# Mutations at the interface of a minibinder and a Magnetospirillum CULT domain

An exposed strand edge flanked by loops poses a mixed chemical problem: its backbone offers hydrogen bonds, while nearby aromatic and aliphatic side chains offer greasy surface to cover. Here a 76-residue minibinder addresses such a site on a CULT domain-containing protein from Magnetospirillum. All structures and effects on binding come from computational prediction, not measurement.

Target sequence: MPLDAGGQNSTQMVLAPGASIFRCRQCGQTISRHDWLLPMGGDHEHVVFNPAGMIFCVWCFSLAQGLRLIGAPSGEFSWFKGYDWTIALCGQCGSHLGWHYEGGSQPRTFFGLIKDRLAEGPAD

Starting binder: MKLTKKEKRILKIAKKYEKILLKRLKENKDIKDITSEEIKYRDPLTKRIDSIEVRVKYRINDKPYKTVYFLVNIKN

The predicted pose of the binder on its target:
């Protein structure tokens, strides 16, 4: 037999290049990770509409960092039944990246982050 | 069964923002096949509406369908 071409050698080129973390798109602050994506209601992606007429593509995460949470939780117009939201800004540059949700169950808390305000890239 | 003031307000808010959302979607020429659905959530004991979810299904050109939604609940 000729030498083993090794599906692993070829499959190394198929492995996803280093997309494992999410950073603030404006400033590069480390915010979350791909393996922290959370399928709320069976899907991590929720396209939602707010009273100001904006449409957001929100990705849910179990964990996040580098954020600054603003004010007290509110249930008003919450997209996730049973959860109250707090505005989440990038802790470095102040870009509005999404919301922290709390007061619910399974899970008790999570983050809903605006997909197009994050940049996905390799872990350092 | 006569609607309470809270139920009337929830319904009014849901209809208002459904209209705005539908208008916003129709303004984009690439968005097609728009349909809208209201889901009323009720307290199982009182049967009163405590929230309304509005879901609007649409597609961008020939791409798979997407849903955009919002939830109207009035809690102080």

The binder's third strand pairs with the target's backbone at V47 and F49, and its first helix lies over target F49, P51, I55 and F77. Each candidate is compared with the parent, the best design so far. Mutations are always in the binder.

## The helix and the paired strand

Candidate 1 combines I to V at position 13, L to I at 21, K to R at 66 and Y to E at 69, for a large predicted loss. No reliable binding arrangement emerges. Binder Y69 in the parent hydrogen-bonds to target H46 and rests against V48 and W79. Glutamate would put a charge in this largely nonpolar spot, a plausible but unisolated cause.

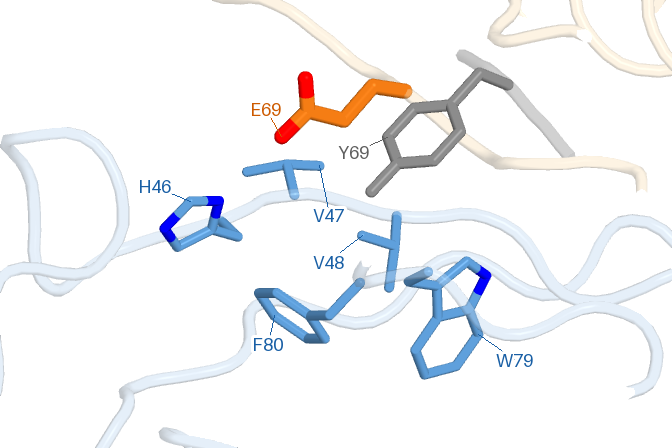
Y to E at position 69 near target H46, V48 and W79, with the old side chain gray, the new one orange and target residues blue. Dashes in these pictures mark polar contacts in a single prediction; a bond that most other predictions lack is treated as absent in the text.

Candidate 2 carries Y to F at position 17, I to V at 20, L to Y at 25 and Y to F at 41. It comes out far behind in the prediction, with its placement uncertain. The parent's Y17 and I20 cover target F49, and its Y41 meets target K81. Lost hydroxyls, a shorter side chain or added bulk at 25 could each matter.

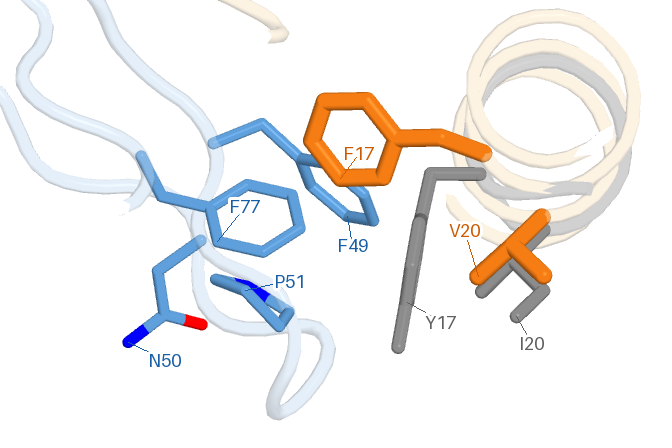
Y to F at 17 and I to V at 20, overlaid on the parent's pose beside target F49, P51 and F77.

In candidate 3, R to N at position 24 and V to K at 72 are predicted to be severely damaging. The complex is not confidently modelled. Asparagine may be too short to keep arginine's hydrogen bond to the target's G53 backbone, while lysine brings charge where valine grazes target F77.

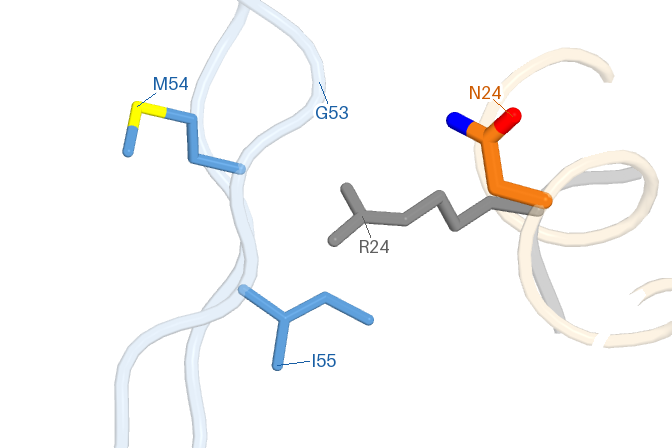
R to N at 24, overlaid on the parent's pose near target G53, M54 and I55.

Candidate 4, with K to I at position 40 and L to I at 71, gives a predicted gain. Position 40 has no lasting target contact before or after. Position 71 moves from target S78 and K81 to W79, a more hydrophobic partner. Isoleucine's branching also suits strands, so either mutation might steady the binder's sheet. Both are carried into the new parent.

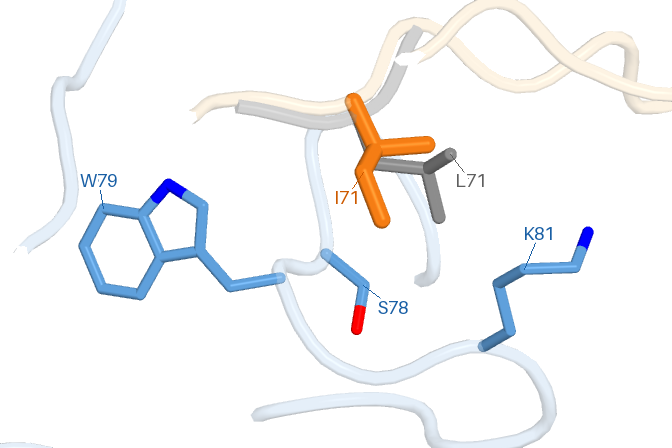
L to I at 71 beside target S78, W79 and K81.

## The sheet and the target's W79–K81 loop

Candidate 5 introduces L to T at position 21, D to E at 50, F to L at 70 and I to V at 71, and is expected to be a much weaker binder. It has no dependable pose. Three mutations shrink side chains that cover target F49, I55 or W79, which may leave those surfaces poorly buried.

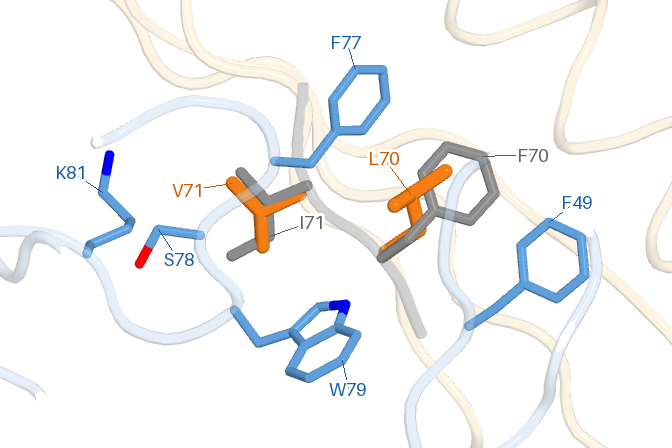
F to L at 70 and I to V at 71, overlaid on the parent's pose near target F49, F77 and W79.

For candidate 6, L to Q at position 21, D to G at 50, S to L at 51 and Y to F at 69 bring a large predicted loss. The model cannot place the binder with confidence. The mutations remove the side chains of binder D50 and S51, polar partners of target K81, along with the hydroxyl near target H46. They also make position 21 polar, so no single cause stands out.

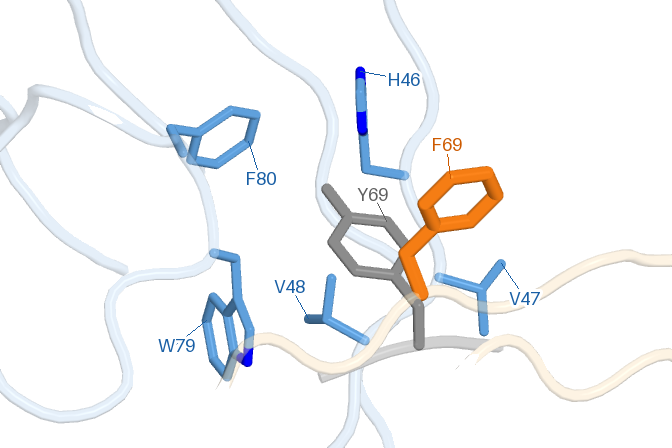
Y to F at 69, overlaid on the parent's pose near target H46, V48 and W79.

## The patch around target F49 and F77

Candidate 7 pairs M to L at position 1 with I to M at 20, and is predicted to be harmless but no improvement. Position 1 stays off the interface. Methionine, also hydrophobic, keeps isoleucine's contact with target F49, although binder Y17 loses its own. The parent is retained.

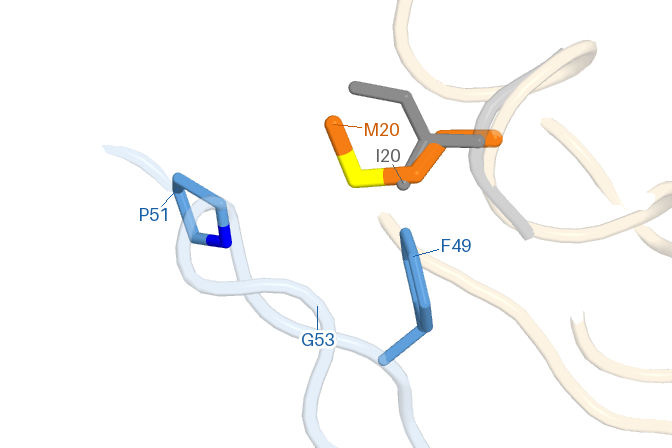
I to M at 20 beside target F49, P51 and G53.

Candidate 8, with L to I at position 21 and I to M at 71, falls far behind in the prediction. Both residues keep their partners and add another, target G53 and K81 respectively. However, binder Y17 and I20 leave target F49, and binder S51 loses its hydrogen bond to target K81. New contacts elsewhere apparently do not compensate for this rearrangement.

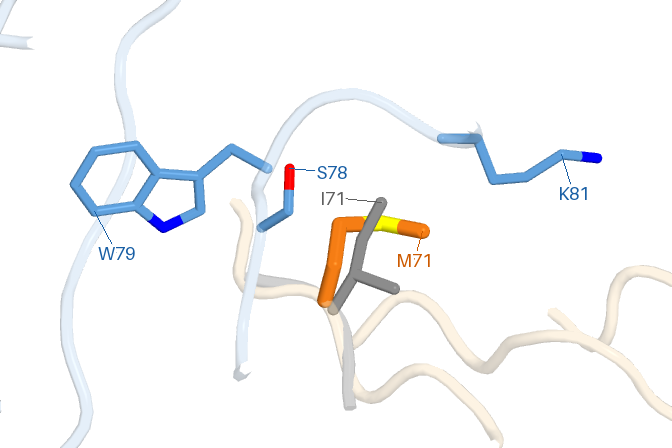
I to M at 71 beside target S78, W79 and K81.

In candidate 9, I to M at position 13 and N to R at 73 are predicted to be harmful. Methionine gives up isoleucine's contact with target F77, while arginine preserves asparagine's hydrogen bond to the target's G75 backbone. These contacts do not establish which mutation is responsible.

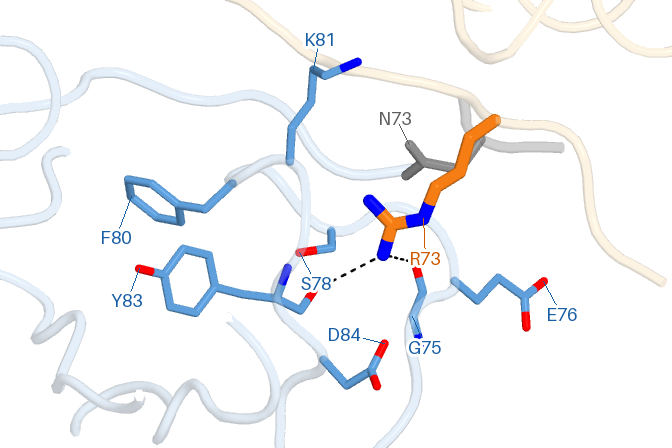
N to R at 73 near target G75, E76 and D84.

Candidate 10 makes L to A at position 21 and F to M at 70, with a predicted loss. Methionine reaches beyond target F49 to N50, P51 and F77, but alanine no longer touches target I55. Binder Y17 and I20 again leave target F49, suggesting that broader contact from the strand does not make up for a shifted helix.

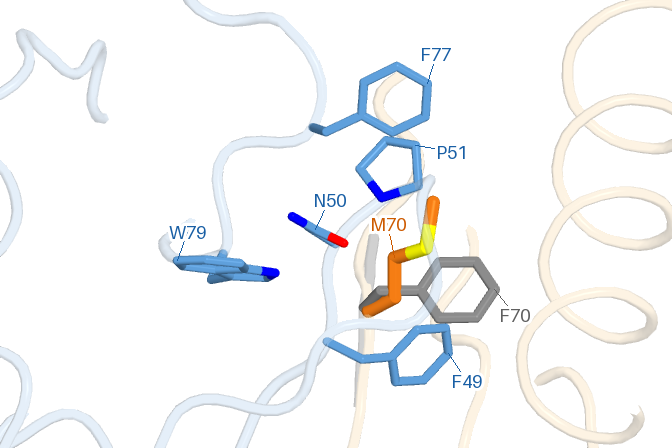
F to M at 70 among target F49, N50, P51 and F77.

Candidate 11 combines L to W at position 21, S to Y at 51, F to M at 70 and I to V at 71, and is expected to bind far more weakly. No convincing complex forms in the model. Large rings may crowd the spaces beside target F49, I55 and K81, previously occupied by leucine and serine.

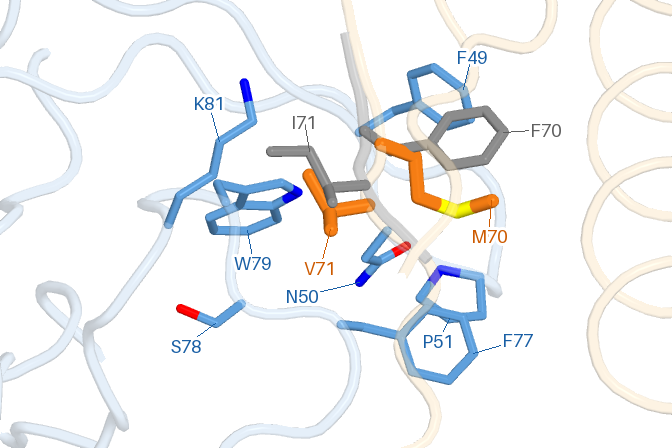
F to M at 70 and I to V at 71 near target F49, F77 and W79.

Candidate 12, with Y to R at position 17 and V to A at 68, shows a large predicted loss. Arginine still touches target P51 and F77 and hydrogen-bonds to the N50 backbone, but leaves F49. Alanine keeps target V47 and trades V48 for F49. Binder I20 also loses target F49, and binder L21 loses target I55. Thinner hydrophobic coverage probably outweighs the new hydrogen bond.

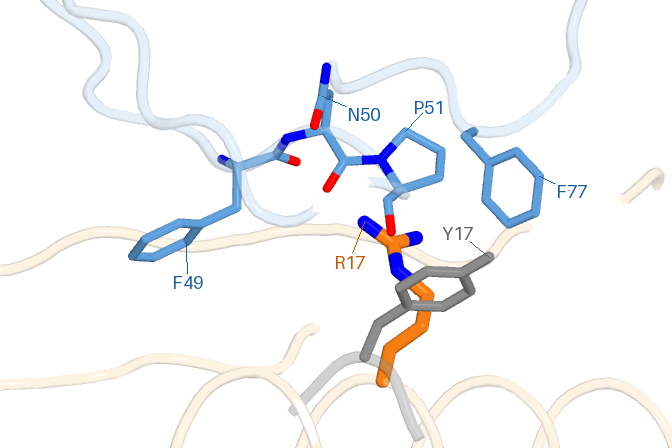
Y to R at 17 beside target F49, N50, P51 and F77.

## The strand edge and its flanking loops

In candidate 13, L to F at position 21 and Y to N at 69 are predicted to be highly damaging. The binding geometry is unresolved. Asparagine cannot match tyrosine's broad surface against target V48 and W79, and phenylalanine may fit poorly between target F49 and I55.

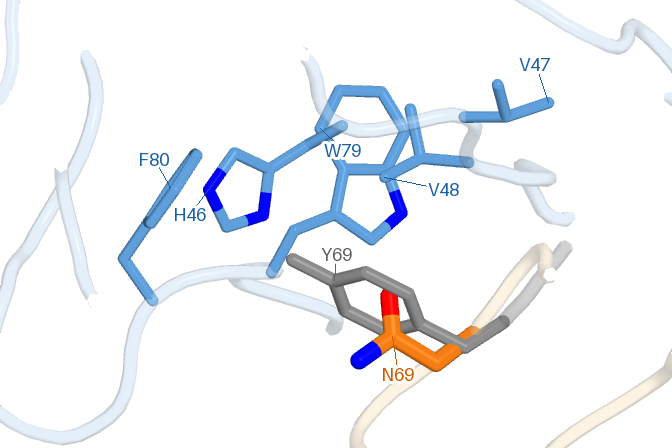
Y to N at 69, overlaid on the parent's pose near target H46, V48 and W79.

Candidate 14 carries K to R at position 12, I to L at 13, R to K at 24 and P to K at 44, and comes out ahead in the prediction. Lysine 24 keeps the hydrogen bond to the target's G53 backbone and adds packing against G53 and I55, plausibly through its aliphatic stem. Binder V68 gains target I55, while binder K75 and N76 gain target G75 and F77. Positions 12 and 44 stay out of contact. Position 13 loses target F77, as in candidate 9, so that contact seems dispensable. No mutation can be credited alone, and all four pass into the new parent.

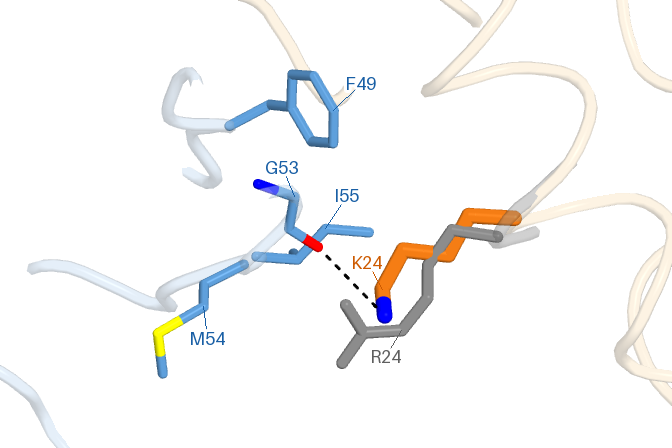
R to K at 24 beside target F49, G53 and I55.

Candidate 15 introduces K to R at position 24, S to K at 51, F to Q at 70 and K to L at 75, for a large predicted loss. Its pose is unreliable. Arginine 24 was compatible with earlier parents, so the others are likelier causes. Glutamine removes a ring from target F49, leucine forfeits a salt bridge to target D84, and lysine 51 may repel target K81.

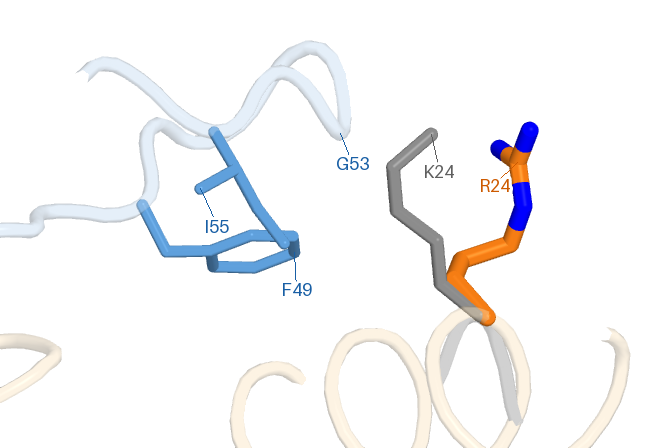
K to R at 24, overlaid on the parent's pose near target F49, G53 and I55.

Candidate 16, with Y to K at position 41, T to P at 67, V to Y at 68 and N to L at 76, is expected to be a much weaker binder. The model finds no settled arrangement. Proline may distort the pairing strand, and tyrosine may overfill valine's place against target V47, V48 and I55. The parent's contacts from position 41 to target K81 and from 76 to target E76 and F77 are also at risk.

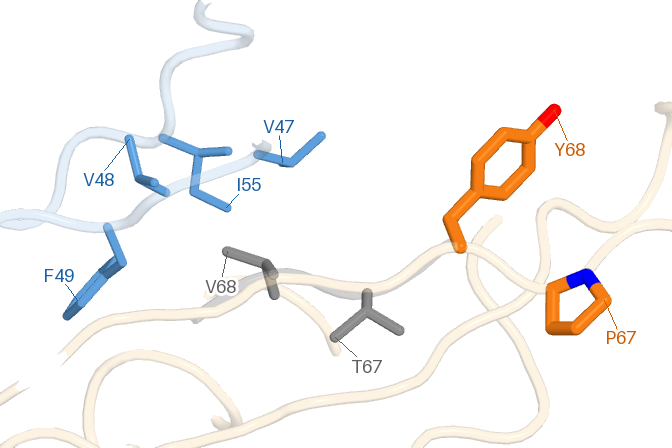
V to Y at 68 and T to P at 67, overlaid on the parent's pose near target V47, V48 and I55.

## What the target wants

The best design is candidate 14, which includes candidate 4's mutations. It has a confidently modelled interface and comes out far ahead of the start in the prediction.

Final binder: MKLTKKEKRILRLAKKYEKILLKKLKENKDIKDITSEEIIYRDKLTKRIDSIEVRVKYRINDKPYKTVYFIVNIKN

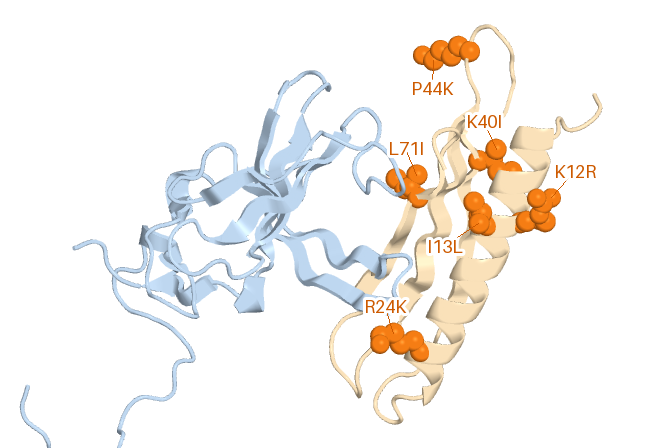
The whole final complex, with the target pale blue, the binder pale orange and side chains that differ from the start as orange spheres.

The predictions favor a regular binder strand paired with target V47 and F49. It carries compact valine at 68, tyrosine at 69 against target H46, V48 and W79, phenylalanine at 70 on target F49, and isoleucine at 71 on target W79.

On the helix, they favor tyrosine at 17, isoleucine or methionine at 20 and leucine at 21, together covering target F49 and its surroundings. A long basic side chain at 24 reaches the target's G53 backbone. At the rim, binder N73, K75 and N76 supply polar contacts to target G75, D84 and F77.

Every candidate altering position 21, 68, 69 or 70 is predicted to be weaker, though always with other mutations present. The modelled trends argue against shrinking or enlarging these side chains, making them polar or charged, adding proline to the strand, or trading the helix's hydrophobic coverage for scattered new contacts.